Interviewer: The target is a bacterial helix-turn-helix protein: MRCTIDHPASSYGQPVILADDGSVMDYAPGIKAARAKLGLTAAQLAEKLGVSERTVNGWEQGRMPKTAGLNMLGKLLRRA

The starting design is a 92-residue minibinder: QPPPSNLELLPKVTLRATAESPEIAAEAVAKEKGLTIEKEVPLKGNRIMYIAKDKKGRTVKLIVAPMPEKGKNVYEVEIFTRDPELALELAQ

Structure prediction before any mutation:
């Protein structure tokens, strides 16, 4: 049996939101959806995380969170 | 309201495989990356999730999906792990 594996130059990508049913969502719309599910405005989420509202707006528009932001968001998303 | 899904924010590594089946693609990727597949979970859309472990017992998930626009027997393999350093190793 034959298998060929290709490693495209950009194989490592942005973090994503993975659900237990295998659904994958880009993190920016996923953060917005999770915030809305929790009933939080962007300002309220920013306050809970100890960041500026501009930082949360940036994430929701596609700006990459740093590692600490990813960890905080991951914990919050498990509660959504 | 549906029950809540467990959601994880994970780094992702993407590979392409040409193989006769998704099972063969998954096993070949696992062998190349030093992973042992422990579980197979069929998903919607002709996708299959494989739950694997590396030699240190760290969990790695692989989702194998057909890419019919690229041809028969072409699959995208997405690899997920909570460990960012492992993700970088797997991307090499």
């Amino acid at each position: 049996m034959r298998c060929t594996i290709d490693h495209p130059a950009s194989s490592y990508g942005q973090p994503v939101i993975l659900a237990d049913d295998g659904s994958v969502m880009d993190y920016a719309p996923g953060i917005k959806a999770a915030r809305a599910k929790l009933g939080l405005t962007a300002a309220q989420l920013a306050e809970k995380l100890g960041v500026s509202e501009r930082t949360v707006n940036g994430w929701e528009q596609g700006r990459m969170p740093k590692t600490a932001g990813l960890n905080m968001l991951g914990k919050l998303l498990r509660r959504a | 309201q549906p029950p809540p899904s467990n959601l994880e924010l994970l780094p992702k590594v993407t590979l392409r495989a040409t193989a006769e089946s998704p099972e063969i693609a998954a096993e070949a990727v696992a062998k190349e990356k030093g992973l042992t597949i422990e579980k197979e979970v069929p998903l919607k859309g002709n996708r299959i999730m494989y739950i694997a472990k590396d030699k240190k017992g760290r969990t790695v998930k692989l989702i194998v999906a057909p890419m019919p626009e690229k041809g028969k027997n072409v699959y995208e393999v997405e690899i997920f792990t909570r460990d960012p350093e492992l993700a970088l190793e797997l991307a090499q």

How does it sit?

Designer: Its first strand pairs with the target's backbone, running past target L18 and V16 to D6 and T4. Binder L9 lies against target P15, Y27, L70 and L73, while its first helix covers target M1, C3 and I5. All structures and effects here come from a prediction model, and real binding may differ.

Interviewer: What does the binder mutation E78Q do?

Designer: The predicted effect is neutral. E78, on the fifth strand, has no stable contact, and glutamine only grazes target V24, so the charge seems unimportant. The starting design remains the template, the best design so far.

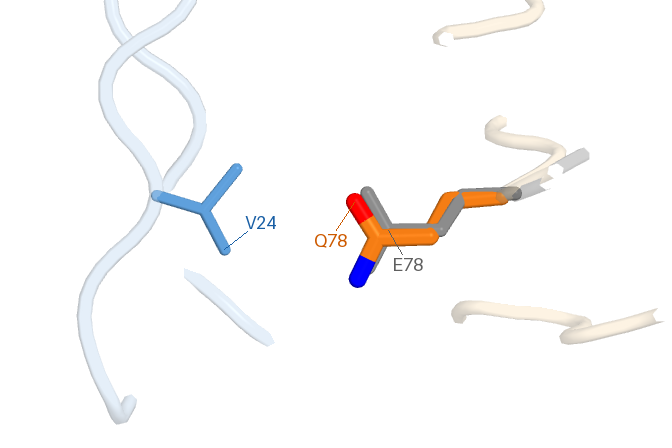
E78Q beside target V24, with the old side chain gray, the new one orange and target residues blue. Dashes in these pictures mark polar contacts in a single prediction; the text follows the consensus of the predictions, so the two can differ.

Interviewer: And N6H?

Designer: It scores level with the template and is not kept. This loop residue trades packing on target D20 for packing on target R78, while its backbone hydrogen bond to D20 survives.

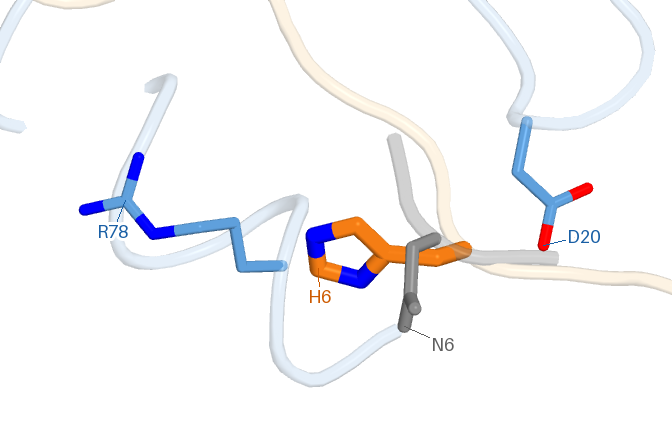
N6H with target D20 and R78.

Interviewer: What about A19D with R47Y?

Designer: The modelled interface deteriorates. In the template, loop residue A19 touches target C3, and R47 hydrogen-bonds to the backbone of target G22. The mutant has no reliable placement. Aspartate may suit that small nonpolar contact poorly, but either mutation could be responsible.

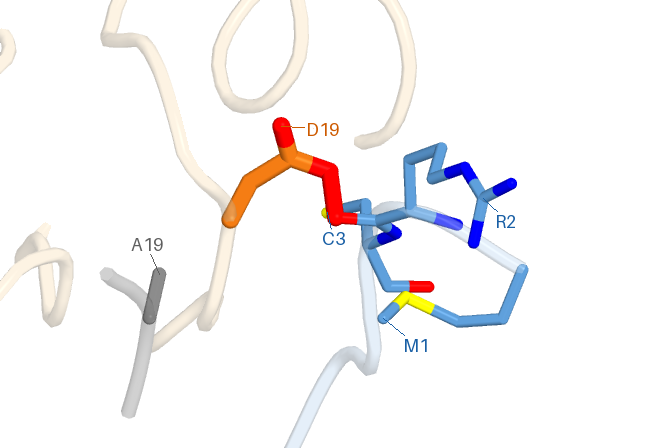
A19D with target M1, R2 and C3.

Interviewer: And R47L alone?

Designer: It is expected to make little difference. Leucine on the third strand loses the bond to target G22 and gains nothing steady, so that bond looks dispensable. The template stands.

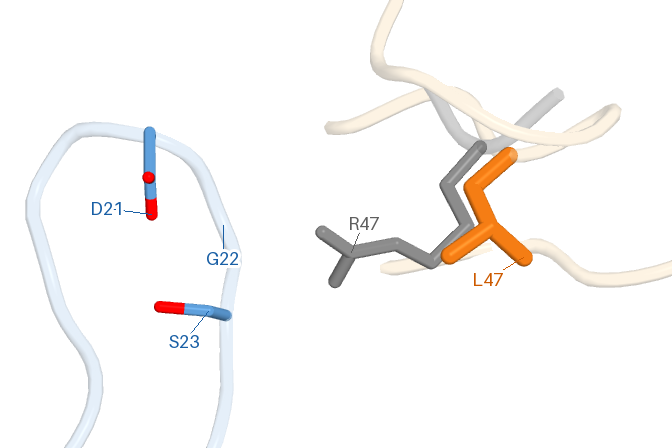
R47L with target D21, G22 and S23.

Interviewer: How does E8K with A19V fare?

Designer: The pair is predicted to destabilize the complex. Binder E8 normally pairs its backbone with target L18, but this mutant's position is uncertain. Lysine might repel nearby target R78, or valine might crowd target C3.

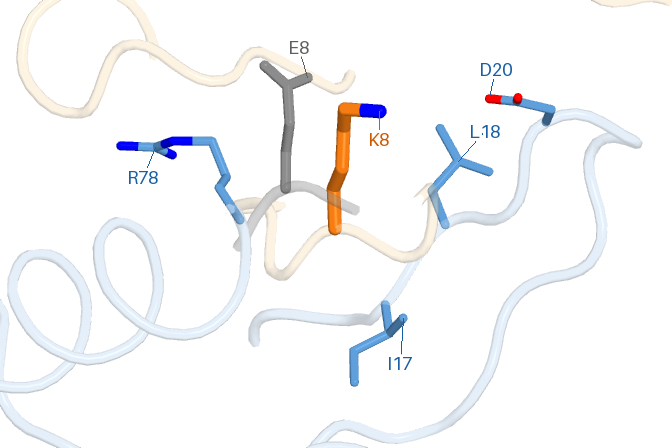
E8K with target I17, L18, D20 and R78.

Interviewer: What about E8Y with L10M?

Designer: The predicted effect is negative, with no trustworthy arrangement to inspect. Both sit in the pairing strand, where L10 bonds to the backbone of target V16 and rests on target L18. New side chains may disturb that fit, though I cannot separate their effects.

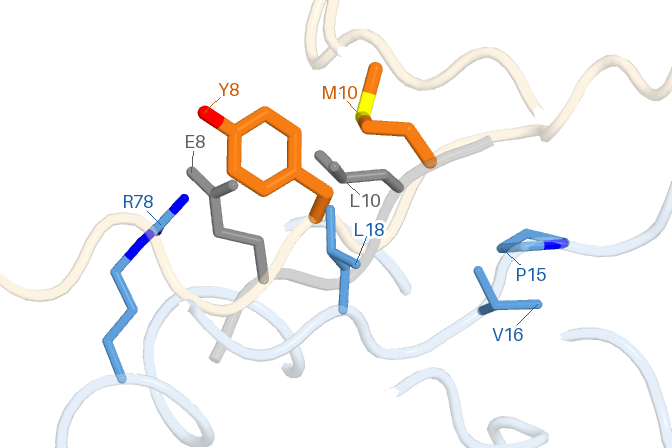
L10M and E8Y, overlaid on the template's pose, with target P15, V16, L18 and R78.

Interviewer: And K12H with K61V?

Designer: The modelled interface is about as good as before. Histidine keeps the backbone bond to target G13 and the packing on target V16, adding contact with G13 and a hydrogen bond to target Q14's backbone. Position 61 just brushes target L18 either way. Neither mutation is kept.

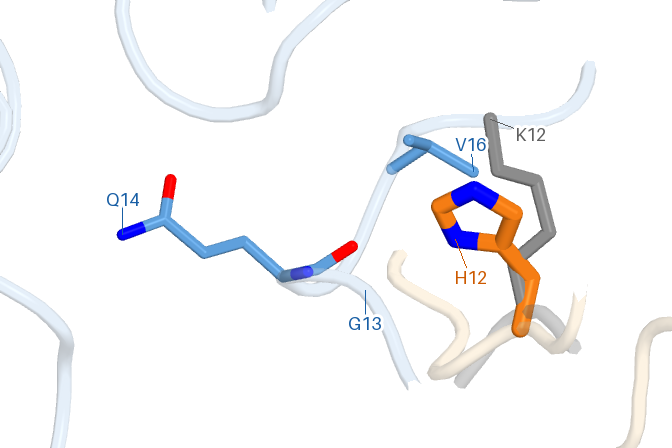
K12H with target G13, Q14 and V16.

Interviewer: What happens with P11F?

Designer: The modelled interface improves. Proline packs against target Y12, whereas phenylalanine lies on target G13. Binder K12 switches its backbone partner from target G13 to Q14, binder T14 loses its backbone bond to target S11, and binder F80 gains target V24. Proline lacks a backbone NH and constrains a strand, so replacing it probably permits better pairing, while glycine leaves room for a ring. This becomes the template.

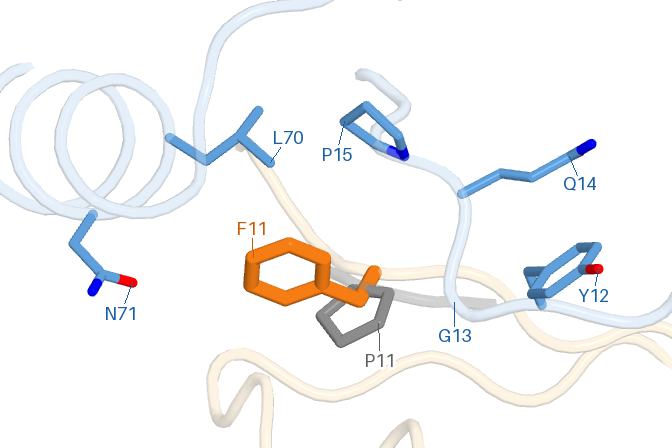
P11F with target Y12, G13, Q14, P15, L70 and N71.

Interviewer: And L9E with V13E?

Designer: This mutant scores far below the template, and the model cannot place it with confidence. Binder L9 sits among target P15, I17, L70 and G74, while V13 only skims target S11 to G13. Burying a charge in leucine's greasy site is the likely problem, although V13E may contribute.

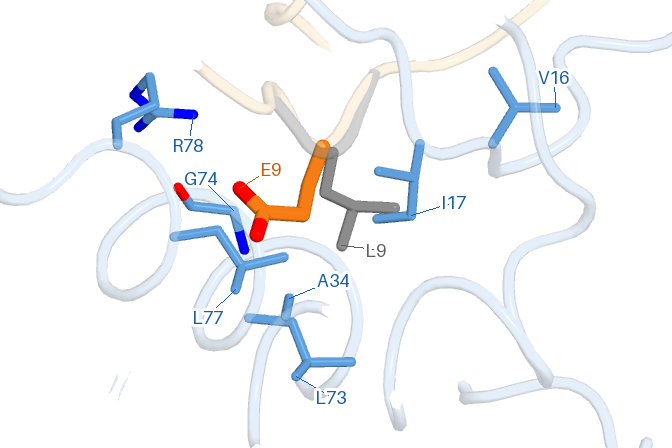
L9E, overlaid on the template's pose, with target V16, I17, A34, L73, G74, L77 and R78.

Interviewer: What about P4K with E32Y?

Designer: They are expected neither to help nor to hurt. Loop position 4 stays marginal, near target D20. On the first helix, tyrosine keeps glutamate's packing on target I5 but loses its hydrogen bond to target H7. The template is unchanged.

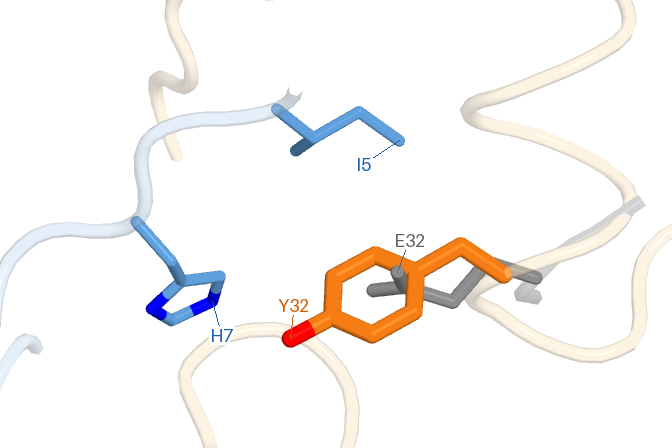
E32Y with target I5 and H7.

Interviewer: And V13I?

Designer: There is no clear predicted effect. The larger side chain settles on target G13, while binder S5 loses a hydrogen bond to target D20. Extra nonpolar bulk seems to offer little, and valine stays.

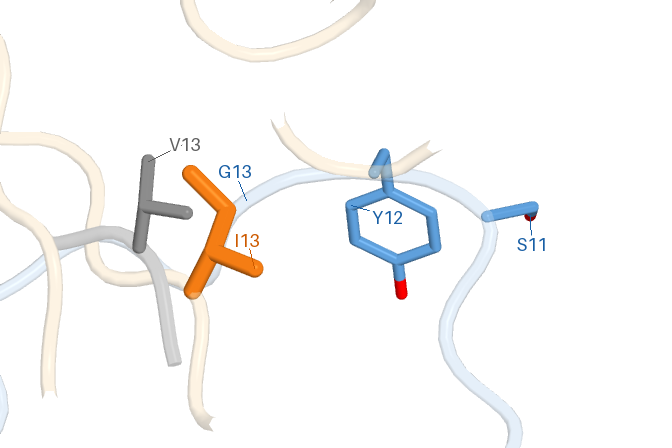
V13I with target S11, Y12 and G13.

Interviewer: How about L15G with A87I?

Designer: It scores about the same, so both are left out. Glycine gives up the first strand's packing on target H7, while isoleucine on the second helix reaches target G13. Binder L88 also gains target Y12, so losses and gains may cancel.

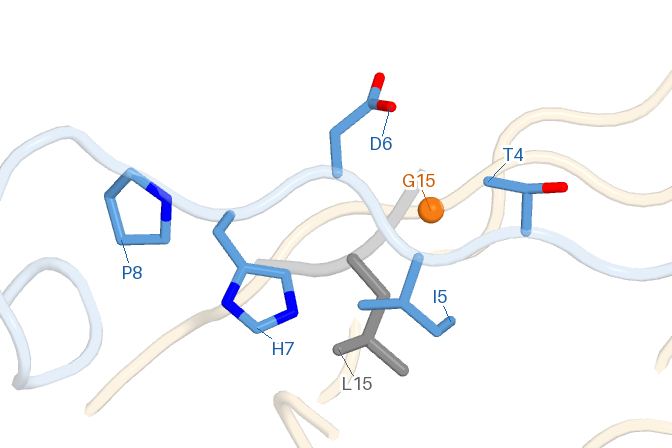
L15G with target T4, I5, D6, H7 and P8.

Interviewer: And E8D with L88I?

Designer: Together they are predicted to stabilize the complex. Aspartate keeps the backbone bond to target L18 and adds packing and a salt bridge with target R78. Position 88 has no lasting contact before or after. The shorter acid plausibly meets the arginine better, though its effect is not isolated. Both enter the template.

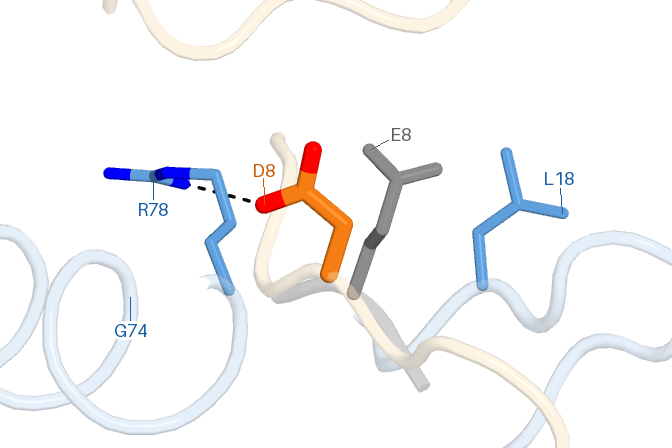
E8D with target L18, G74 and R78.

Interviewer: What does K12M do?

Designer: It is expected to hurt and is dropped. Methionine keeps the backbone bond to target Q14 and the packing on target V16, so local contacts do not explain it. Elsewhere, binder R82 leaves target R78 and binder L9 gains target Y27. Since histidine is tolerated on the starting design, this position may prefer a polar side chain.

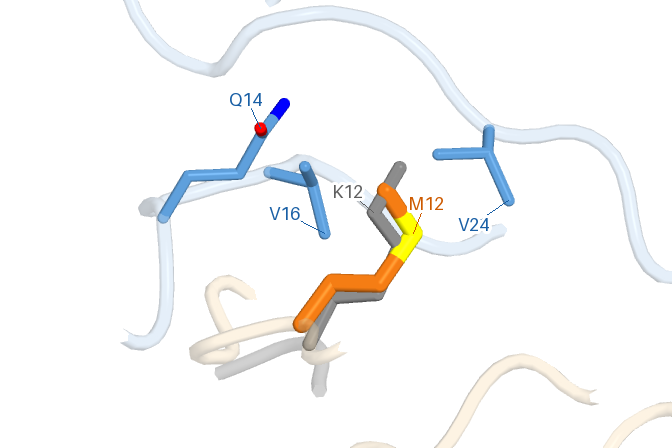
K12M with target Q14, V16 and V24.

Interviewer: What about N6H together with P84R?

Designer: The predicted effect is positive, and both join the template. Histidine keeps the backbone bonds to target D20 but loses asparagine's packing there. Arginine on the second helix just reaches target T67, where proline has no steady contact, and binder T14 gains a hydrogen bond with target S11. N6H alone is neutral on the starting design, so the benefit could come from P84R, the combination or the changed template.

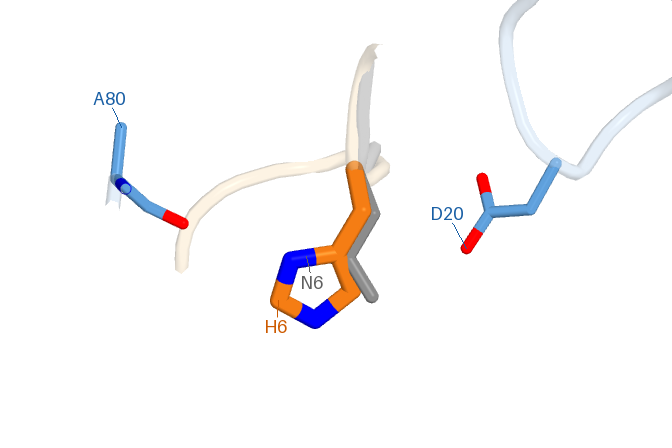
N6H with target D20 and A80.

Interviewer: And R16K?

Designer: The modelled interface holds steady. Lysine preserves the strand's backbone bond to target D6 and packs against it, while binder L15 loses target I5. Either basic residue seems to suit this acidic neighbor, and arginine stays.

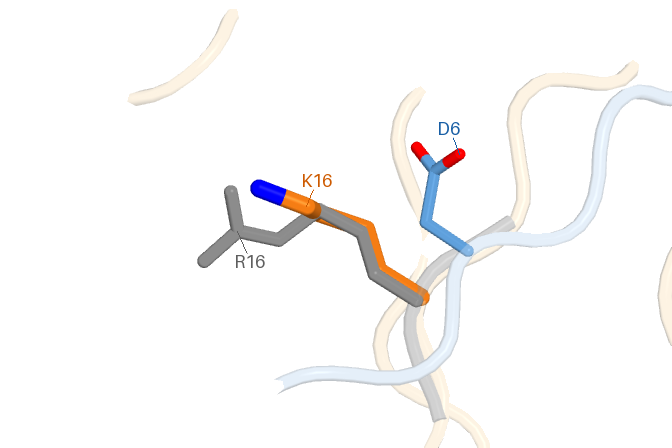
R16K with target D6.

Interviewer: What about V13N?

Designer: It scores above the template and replaces it. Where valine hardly meets the target, asparagine hydrogen-bonds to target S11 and the backbone of Y12 and G13. Binder M49 also gains target L18. A small neutral amide can both donate and accept hydrogen bonds, which probably suits this loop better than valine or isoleucine does.

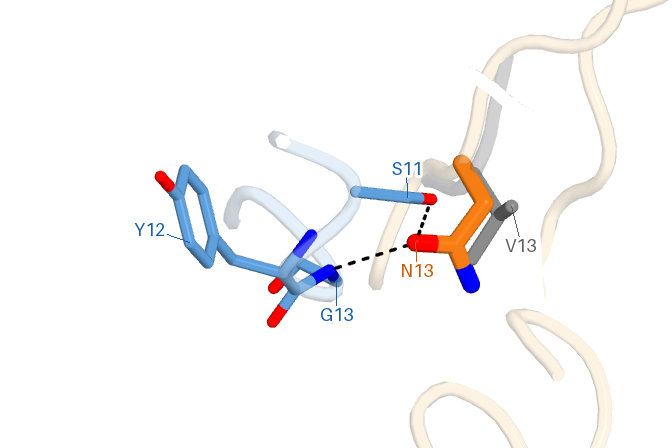
V13N with target S11, Y12 and G13.

Interviewer: And T18L?

Designer: Predicted stability hardly moves. Leucine keeps the strand's backbone bond to target T4 and adds packing against it, with no evident benefit, so threonine stays.

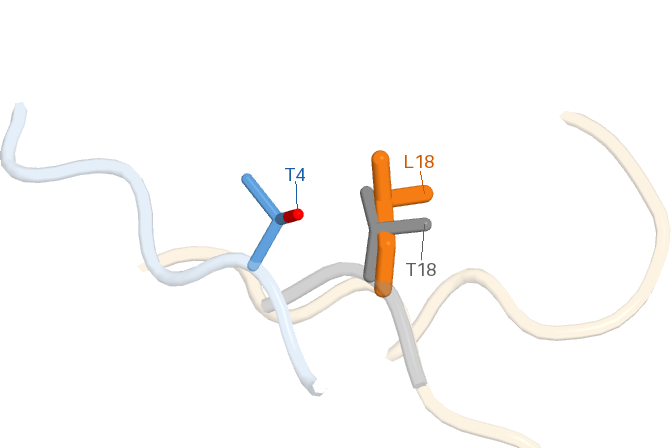
T18L with target T4.

Interviewer: Which design is best overall?

Designer: The one carrying N6H, E8D, P11F, V13N, P84R and L88I. It scores far above the start, with a confidently predicted interface: QPPPSHLDLLFKNTLRATAESPEIAAEAVAKEKGLTIEKEVPLKGNRIMYIAKDKKGRTVKLIVAPMPEKGKNVYEVEIFTRDRELAIELAQ

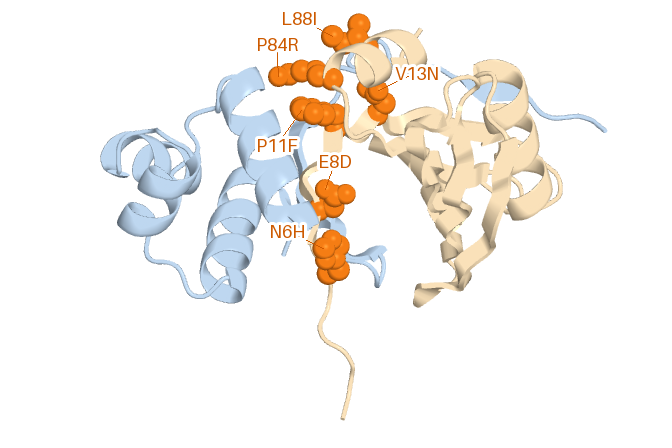
The final complex, target pale blue and binder pale orange, with side chains that differ from the start as orange spheres.

Interviewer: What does this target want from a binder?

Designer: The predictions favor a strand that pairs through binder positions 8, 10, 12, 16 and 18. Along it, they favor leucine at 9 against target I17, L70 and L73, and phenylalanine in place of proline at 11, against target G13, P15 and L70. They also favor asparagine at 13 for the target's S11 to G13 loop, and probably aspartate at 8 facing target R78. Binder L10 and F80 cover target L18, and the first helix covers target M1, C3 and I5.

They argue against methionine at 12. On weaker evidence from paired mutations, they also disfavor a charge at 9, lysine or tyrosine at 8, and anything larger than alanine at 19. Extra packing alone, as at 13 or 18, brings no predicted gain.